# Designing a nanobody against a PAS domain protein

The target is a PAS domain-containing protein from Sphingobacteriaceae, possibly a single domain of it. The binding site spans helices, neighbouring loops and a little of one strand.

Target sequence: MNKLSLSEPPTRPRGGIRWKPIGDSGSLDVDPRLMILDIDYTAAKLLNCDQRSVRGYNVWDVLCASLPAYHHQVVNAAITNRERRVIRTRLSGTNVPVFLTVVPKSNGCMNIMVSRIS

Starting nanobody (VHH): QVQLQESGGGLVQPGGSLRLSCAASGSISGITGTGWYRQTPGNQRELVATIYSTGFINYADSLKGRFTISRENAENTVYLQMNSLKPEDTAIYYCKYVQKDSGGVLRSYWGQGTQVTVSS

Co-folded model of the target and the binder:
Amino acid sequence: MNKLSLSEPPTRPRGGIRWKPIGDSGSLDVDPRLMILDIDYTAAKLLNCDQRSVRGYNVWDVLCASLPAYHHQVVNAAITNRERRVIRTRLSGTNVPVFLTVVPKSNGCMNIMVSRIS
Amino acid sequence: QVQLQESGGGLVQPGGSLRLSCAASGSISGITGTGWYRQTPGNQRELVATIYSTGFINYADSLKGRFTISRENAENTVYLQMNSLKPEDTAIYYCKYVQKDSGGVLRSYWGQGTQVTVSS
Repeated sequence: MNKLSLSEPPTRPRGGIRWKPIGDSGSLDVDPRLMILDIDYTAAKLLNCDQRSVRGYNVWDVLCASLPAYHHQVVNAAITNRERRVIRTRLSGTNVPVFLTVVPKSNGCMNIMVSRIS
Repeated sequence: QVQLQESGGGLVQPGGSLRLSCAASGSISGITGTGWYRQTPGNQRELVATIYSTGFINYADSLKGRFTISRENAENTVYLQMNSLKPEDTAIYYCKYVQKDSGGVLRSYWGQGTQVTVSS
């Protein structure tokens, strides 16, 4: 049995099946200049950063060390082009597999979700 | 902590070139990114370029193509090559290092600044 958290189990349908990646999921918000506005505890834990100290830093001050270099370009393209994109990757250092989801907002801000997968 | 030594500024004619350098010493483990910023009187510091520990580079859009950032890992030194300089590039240039400690806390360190003056 893997030590990863159990997947969110499928429950009996109640108008549809809702699925999410197995394990923890968290997110961070950035402003149009890519400065971090906020990060939740789970995202900070997954990205190996202190939740309280990252506000006001560029998102890449966090992501560069957390993502493998071969995925920097595709993630940066999604951010720069403001495209909703789901990127399957592995967190550097821990080798934990995650989905990184880039979600542009209408006000020019952006949400970036990190979801652990098994 | 981290000590930064900047050099390479000075007076140069329009169209000229300068190479700025910033050497880091002290407790330099955990550096995630290094970069150059510039400031004119009455204005906020603006980004020029950042190079991250993974080799990823981010340039200010308005300066792309004329300035090149690079890093010498053996000496913990970051360089800014500035070509085709214009009077508008006159500013104090600061290097900045960002460090992430073992607890994941981000800290910034700034150099004292080096003056670049572009005039005939």

Numbering is sequential along each chain. The binder's CDR2 loop lies against target Trp60, Asp61, Cys64, His72 and Asn76, while CDR3 follows the stretch from target Asn48 to Tyr57.

All structures and binding outcomes here are computed rather than measured. Each candidate adds mutations to the incumbent, the best design so far, and is compared with it. Mutations always refer to the binder.

## 1. F56S and S108R

Problem: What happens when CDR2 takes F56S and CDR3 takes S108R?

Solution: Predicted binding is greatly reduced. Phe56 rests against target Trp60, Cys64, His72 and Asn76, whereas serine reaches only His72, with a hydrogen bond. Arg108 keeps the backbone bond to target Tyr57 but trades the side-chain bond for one to the backbone of target Gly56. Losing the ring is a plausible cause, though neither mutation is isolated.

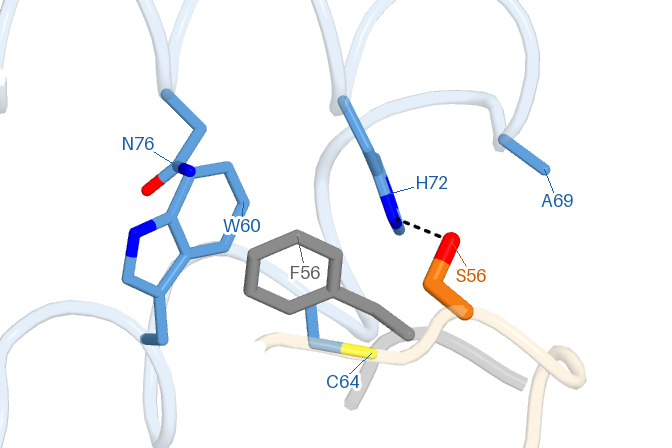
F56S, with the old side chain in gray, the new in orange, and target residues including Trp60, Cys64, His72 and Asn76 in blue. The close-ups each come from a single predicted structure, whose polar contacts are dashed; the text follows the consensus of the predictions, so the two can differ.

## 2. T54L

Problem: How does the larger, nonpolar side chain of T54L fare in CDR2?

Solution: Predicted binding is unchanged. Leucine touches target Cys64 and His72 just as threonine does, so its bulk finds no new partner. Elsewhere, binder Val105 loses touch with target Ser53.

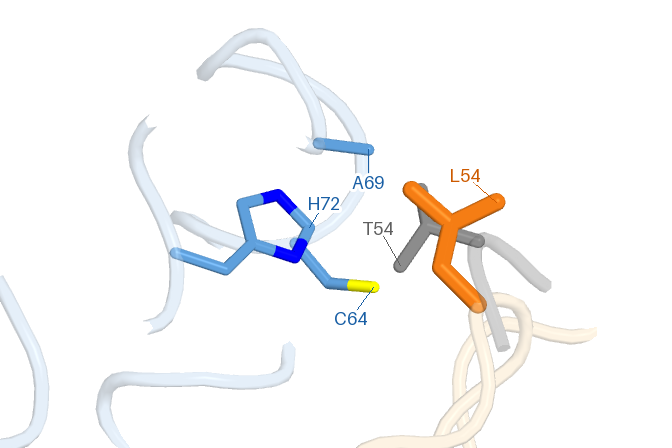
T54L beside target Cys64, Ala69 and His72.

## 3. T54S

Problem: What if T54S shrinks that side chain instead?

Solution: Again, predicted binding is unchanged. Serine gives up target Cys64 but forms a hydrogen bond with His72, which may compensate. The starting design remains the incumbent.

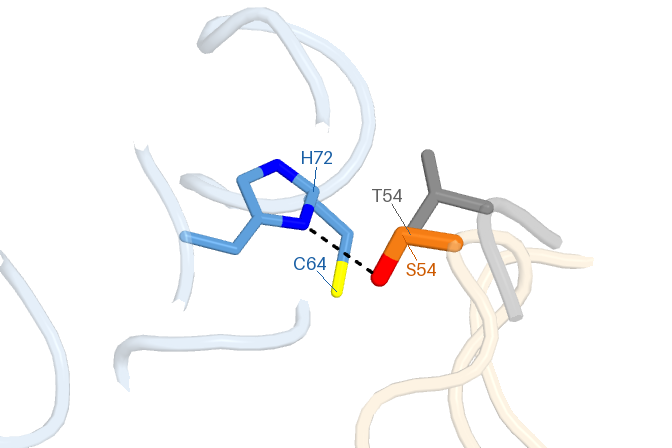
T54S with target Cys64 and His72.

## 4. N58L

Problem: N58L swaps a polar CDR2 residue for a hydrophobic one. What follows?

Solution: Predicted binding is improved, and N58L is carried forward. Binder Asn58 has no stable partner, but leucine settles against target Trp60, whose broad ring suits a nonpolar neighbour. This probably explains the gain, perhaps helped by a new hydrogen bond from binder Tyr52 to target Asp61. Binder Val105 lets go of target Ser53.

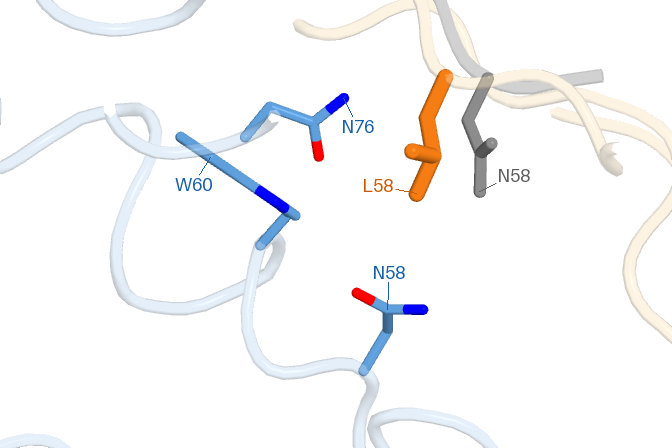
N58L near target Asn58, Trp60 and Asn76.

## 5. K100Y

Problem: What does K100Y, an aromatic substitution in CDR3, do?

Solution: It leaves predicted binding reduced. Lys100 donates a hydrogen bond to the backbone of target Asn48, while tyrosine leans on Cys49 and Ala65 instead. Neither that packing nor a new bond from binder Tyr52 to the backbone of target Asp61 seems to repay the loss.

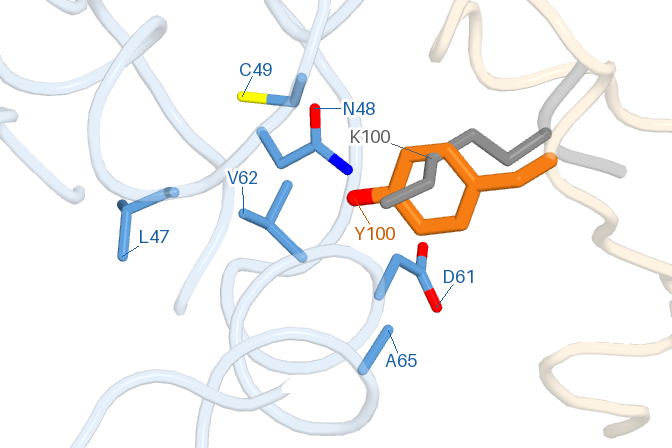
K100Y among target Asn48, Cys49 and Ala65.

## 6. F56W and L106R

Problem: How does a candidate with F56W in CDR2 and L106R in CDR3 compare?

Solution: Predicted binding is sharply reduced. The complex cannot be modelled reliably, so the new contacts are unknown. In the incumbent, Phe56 covers the patch around target Trp60 and Leu106 nestles against target Val54 and Tyr57. An oversized ring, a charge in a nonpolar spot, or both could be responsible.

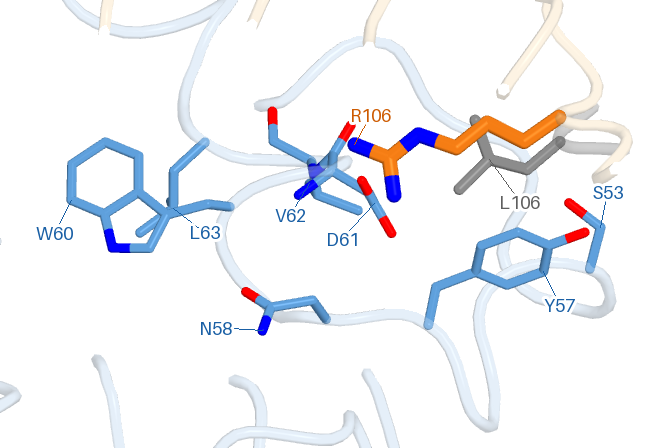
L106R overlaid on the incumbent's pose, near target Ser53, Tyr57 and Asp61.

## 7. L106P and R107N

Problem: What comes of the adjacent CDR3 mutations L106P and R107N?

Solution: The pair leaves predicted binding greatly reduced. Proline still touches target Ser53, Val54 and Tyr57 but, lacking a backbone NH, loses leucine's hydrogen bond to Ser53. Binder Lys100 also loses its bond to target Asn48. Position 107 only grazes target Tyr57 before and after, making proline the likelier cause.

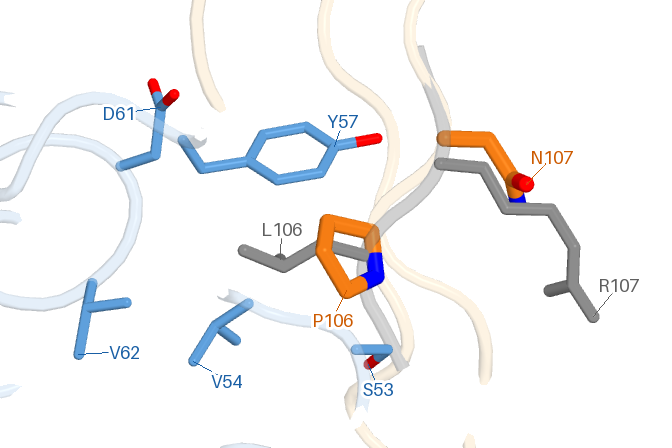
L106P and R107N with target Ser53, Val54 and Tyr57.

## 8. V105N

Problem: What is the effect of making CDR3 more polar with V105N?

Solution: Predicted binding is reduced. Both valine and asparagine lie against target Asp50, and binder Lys100 even gains contact with target Cys49, so the contacts do not explain the drop.

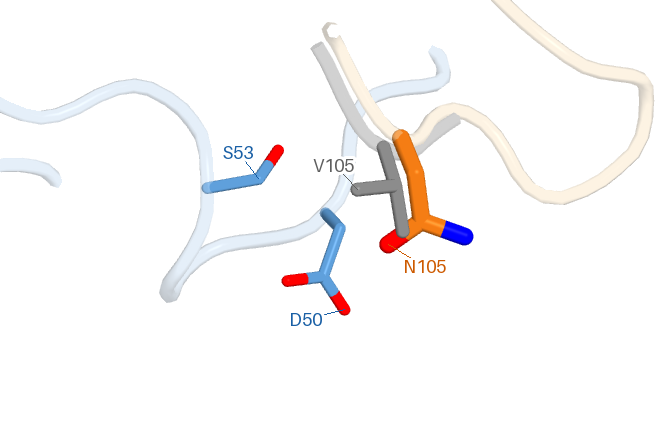
V105N next to target Asp50 and Ser53.

## 9. Y52D

Problem: Y52D places an acid in CDR2. How does the candidate do?

Solution: Predicted binding is strongly reduced. Tyr52 spans target Trp60, Asp61 and Cys64 and hydrogen-bonds to Asp61. Aspartate keeps only Cys64, and binder Thr54 slips off that residue. Lost packing and repulsion from target Asp61 probably outweigh the new links from binder Lys96: contact with target Tyr57 and a salt bridge to Asp61.

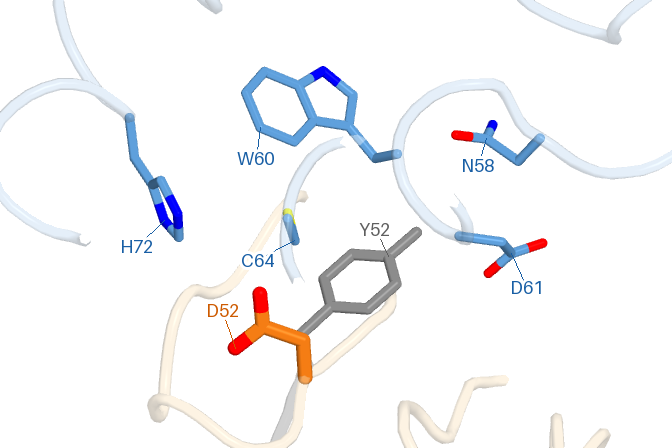
Y52D with target Trp60, Asp61 and Cys64.

## 10. T32V and T34M

Problem: What happens when CDR1 receives T32V and T34M?

Solution: Predicted binding is improved, and both mutations join N58L in the incumbent. Thr32 merely brushes target Asp61, whereas the similarly shaped but nonpolar valine sits against it. Position 34 has no lasting target contact as either residue. Methionine might act within the nanobody, and the credit cannot be divided.

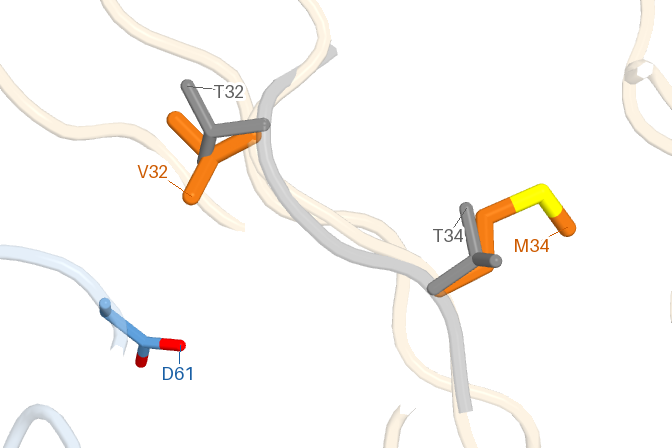
T32V and T34M with target Asp61.

## 11. G103Y

Problem: How does the bulky ring introduced by G103Y affect the CDR3 interface?

Solution: Predicted binding stays unchanged, so the incumbent stands. Glycine and tyrosine alike only skim target Asp50, suggesting that the ring lies outside the interface.

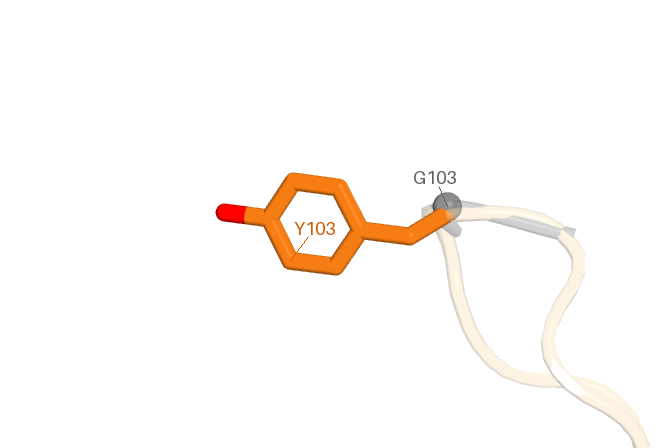
G103Y, with no target residue close enough to be drawn.

## 12. S108G

Problem: What follows when S108G removes a CDR3 side chain?

Solution: Predicted binding is essentially unchanged, and Ser108 stays. Glycine loses serine's side-chain bond and packing with target Tyr57 but keeps the backbone bond, which may be what matters. New contacts could also compensate: binder Asp61 meets target Thr80, binder Lys96 meets target Tyr57, and binder Val105 meets target Ser53.

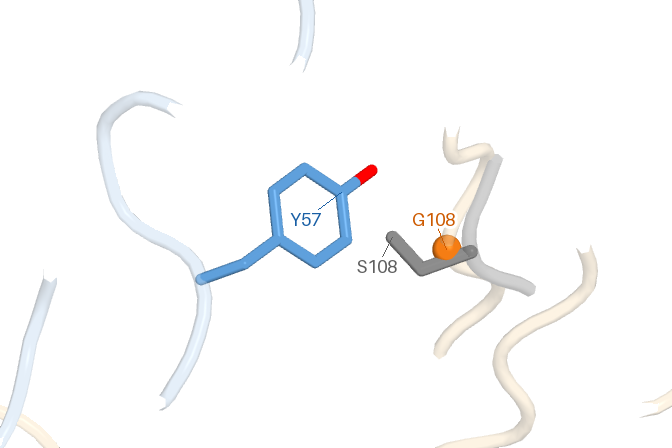
S108G beside target Tyr57.

## 13. F56L and L106N

Problem: How does F56L in CDR2 fare together with L106N in CDR3?

Solution: Predicted binding is heavily reduced. Leu56 retains target Trp60 and Asn76 but misses Cys64 and His72. Asn106 abandons target Ser53, Val54 and Tyr57 for a bond to the Asp61 backbone. Binder Val98 also leaves target Tyr57, and binder Gly104 loses its bond to target Asp50.

New links from binder Thr54 to target Ala69 and His72, and from binder Lys96 to target Asp61, apparently cannot offset this. Either mutation could contribute.

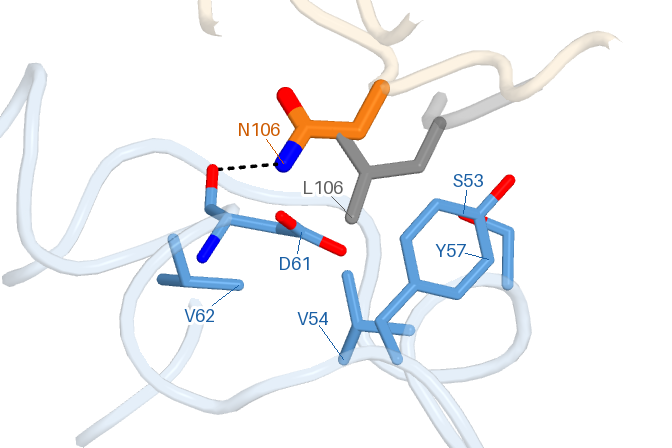
L106N near target Ser53, Val54, Tyr57 and Asp61.

## 14. K100R and R107S

Problem: What results from combining K100R and R107S in CDR3?

Solution: With both, predicted binding is unchanged, and neither is kept. Arginine, like lysine, is a long, positively charged donor, and it preserves the bond to the backbone of target Asn48. Position 107 still scarcely reaches target Tyr57.

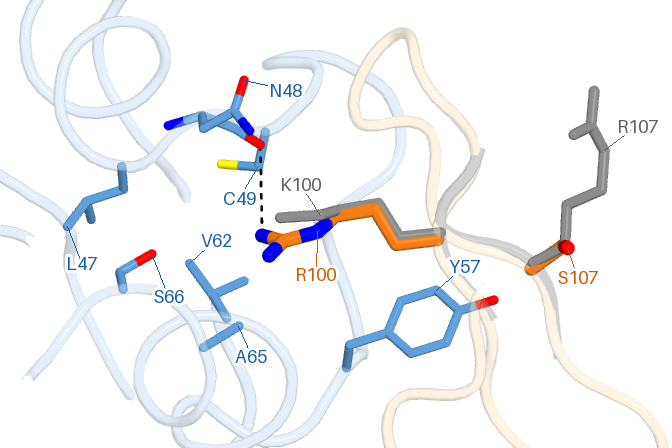
K100R and R107S with target Asn48, Cys49 and Tyr57.

## 15. Y52K

Problem: What does a positive charge do in CDR2, with Y52K?

Solution: Predicted binding is reduced. Lysine keeps contact with target Trp60 and Cys64 and replaces tyrosine's hydrogen bond to target Asp61 with a salt bridge. The drop is smaller than with aspartate, but a flexible chain probably fills this space less well than a flat ring.

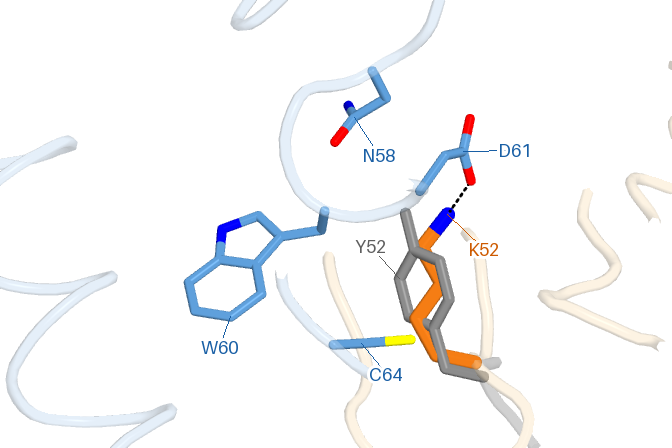
Y52K with target Trp60, Asp61 and Cys64.

## 16. L58Y and G104D

Problem: How does L58Y in CDR2 perform alongside G104D in CDR3?

Solution: This candidate's predicted binding is reduced. Tyr58 touches target Leu34 in place of Trp60. Asp104 keeps glycine's backbone bond to target Asp50 and adds contact with Asn48 and Cys49, but brings like charges together. Either that repulsion or the lost Trp60 contact might be the cause.

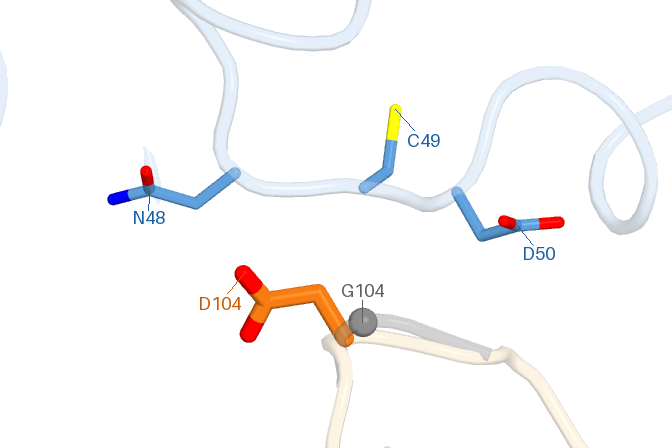
G104D beside target Asn48, Cys49 and Asp50.

## 17. L58F and R107K

Problem: What happens with L58F in CDR2 and R107K in CDR3?

Solution: Predicted binding is unchanged, and the incumbent remains. Phenylalanine holds on to target Trp60 and adds Leu34, while binder Leu47 gains contact with target Met35 and Asn58. Lys107, like arginine, hardly meets target Tyr57. Keeping Trp60 covered seems to count for more than widening the contact.

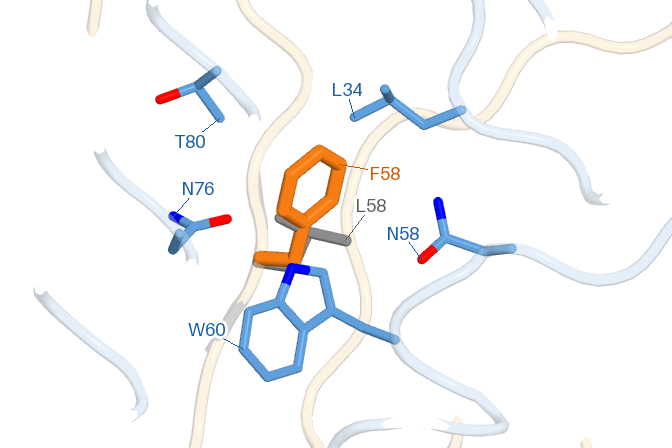
L58F near target Leu34, Asn58 and Trp60.

## What this target wants from a binder

The best design is candidate 10, carrying T32V, T34M and N58L. Its interface is modelled with confidence, and its predicted binding is greatly improved over the start.

Final sequence: QVQLQESGGGLVQPGGSLRLSCAASGSISGIVGMGWYRQTPGNQRELVATIYSTGFILYADSLKGRFTISRENAENTVYLQMNSLKPEDTAIYYCKYVQKDSGGVLRSYWGQGTQVTVSS

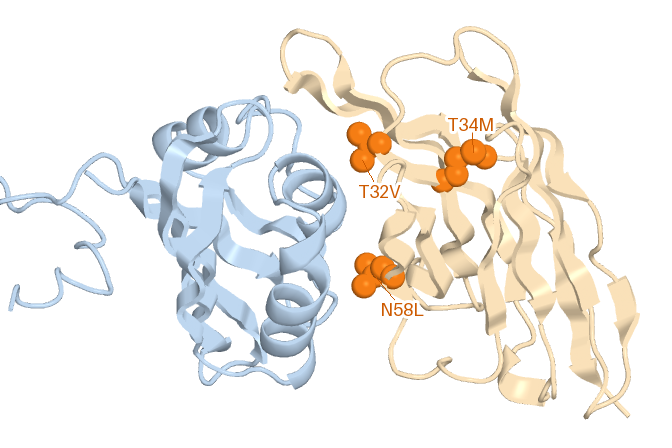
The final complex, with the target pale blue, the binder pale orange and the side chains that differ from the start as orange spheres.

In CDR2, the predictions favor aromatic and nonpolar cover around target Trp60 and Cys64: Tyr52, which also bonds to target Asp61, Phe56, and leucine or phenylalanine at 58. In CDR1 they favor Val32, against target Asp61, together with Met34.

In CDR3, they favor lysine or arginine at 100 for the backbone of target Asn48, valine at 105, and Leu106 against target Val54 and Tyr57. Backbone hydrogen bonds from binder positions 104, 106 and 108 line this loop, and binder Val98 rests on target Tyr57 and Asp61. Positions 54, 103, 107 and 108 appear more tolerant.

The predictions argue against a charge at 52, tyrosine at 100 and asparagine at 105. Replacing Phe56 or Leu106 also looks risky: every such candidate fares far worse, although each carries a second mutation.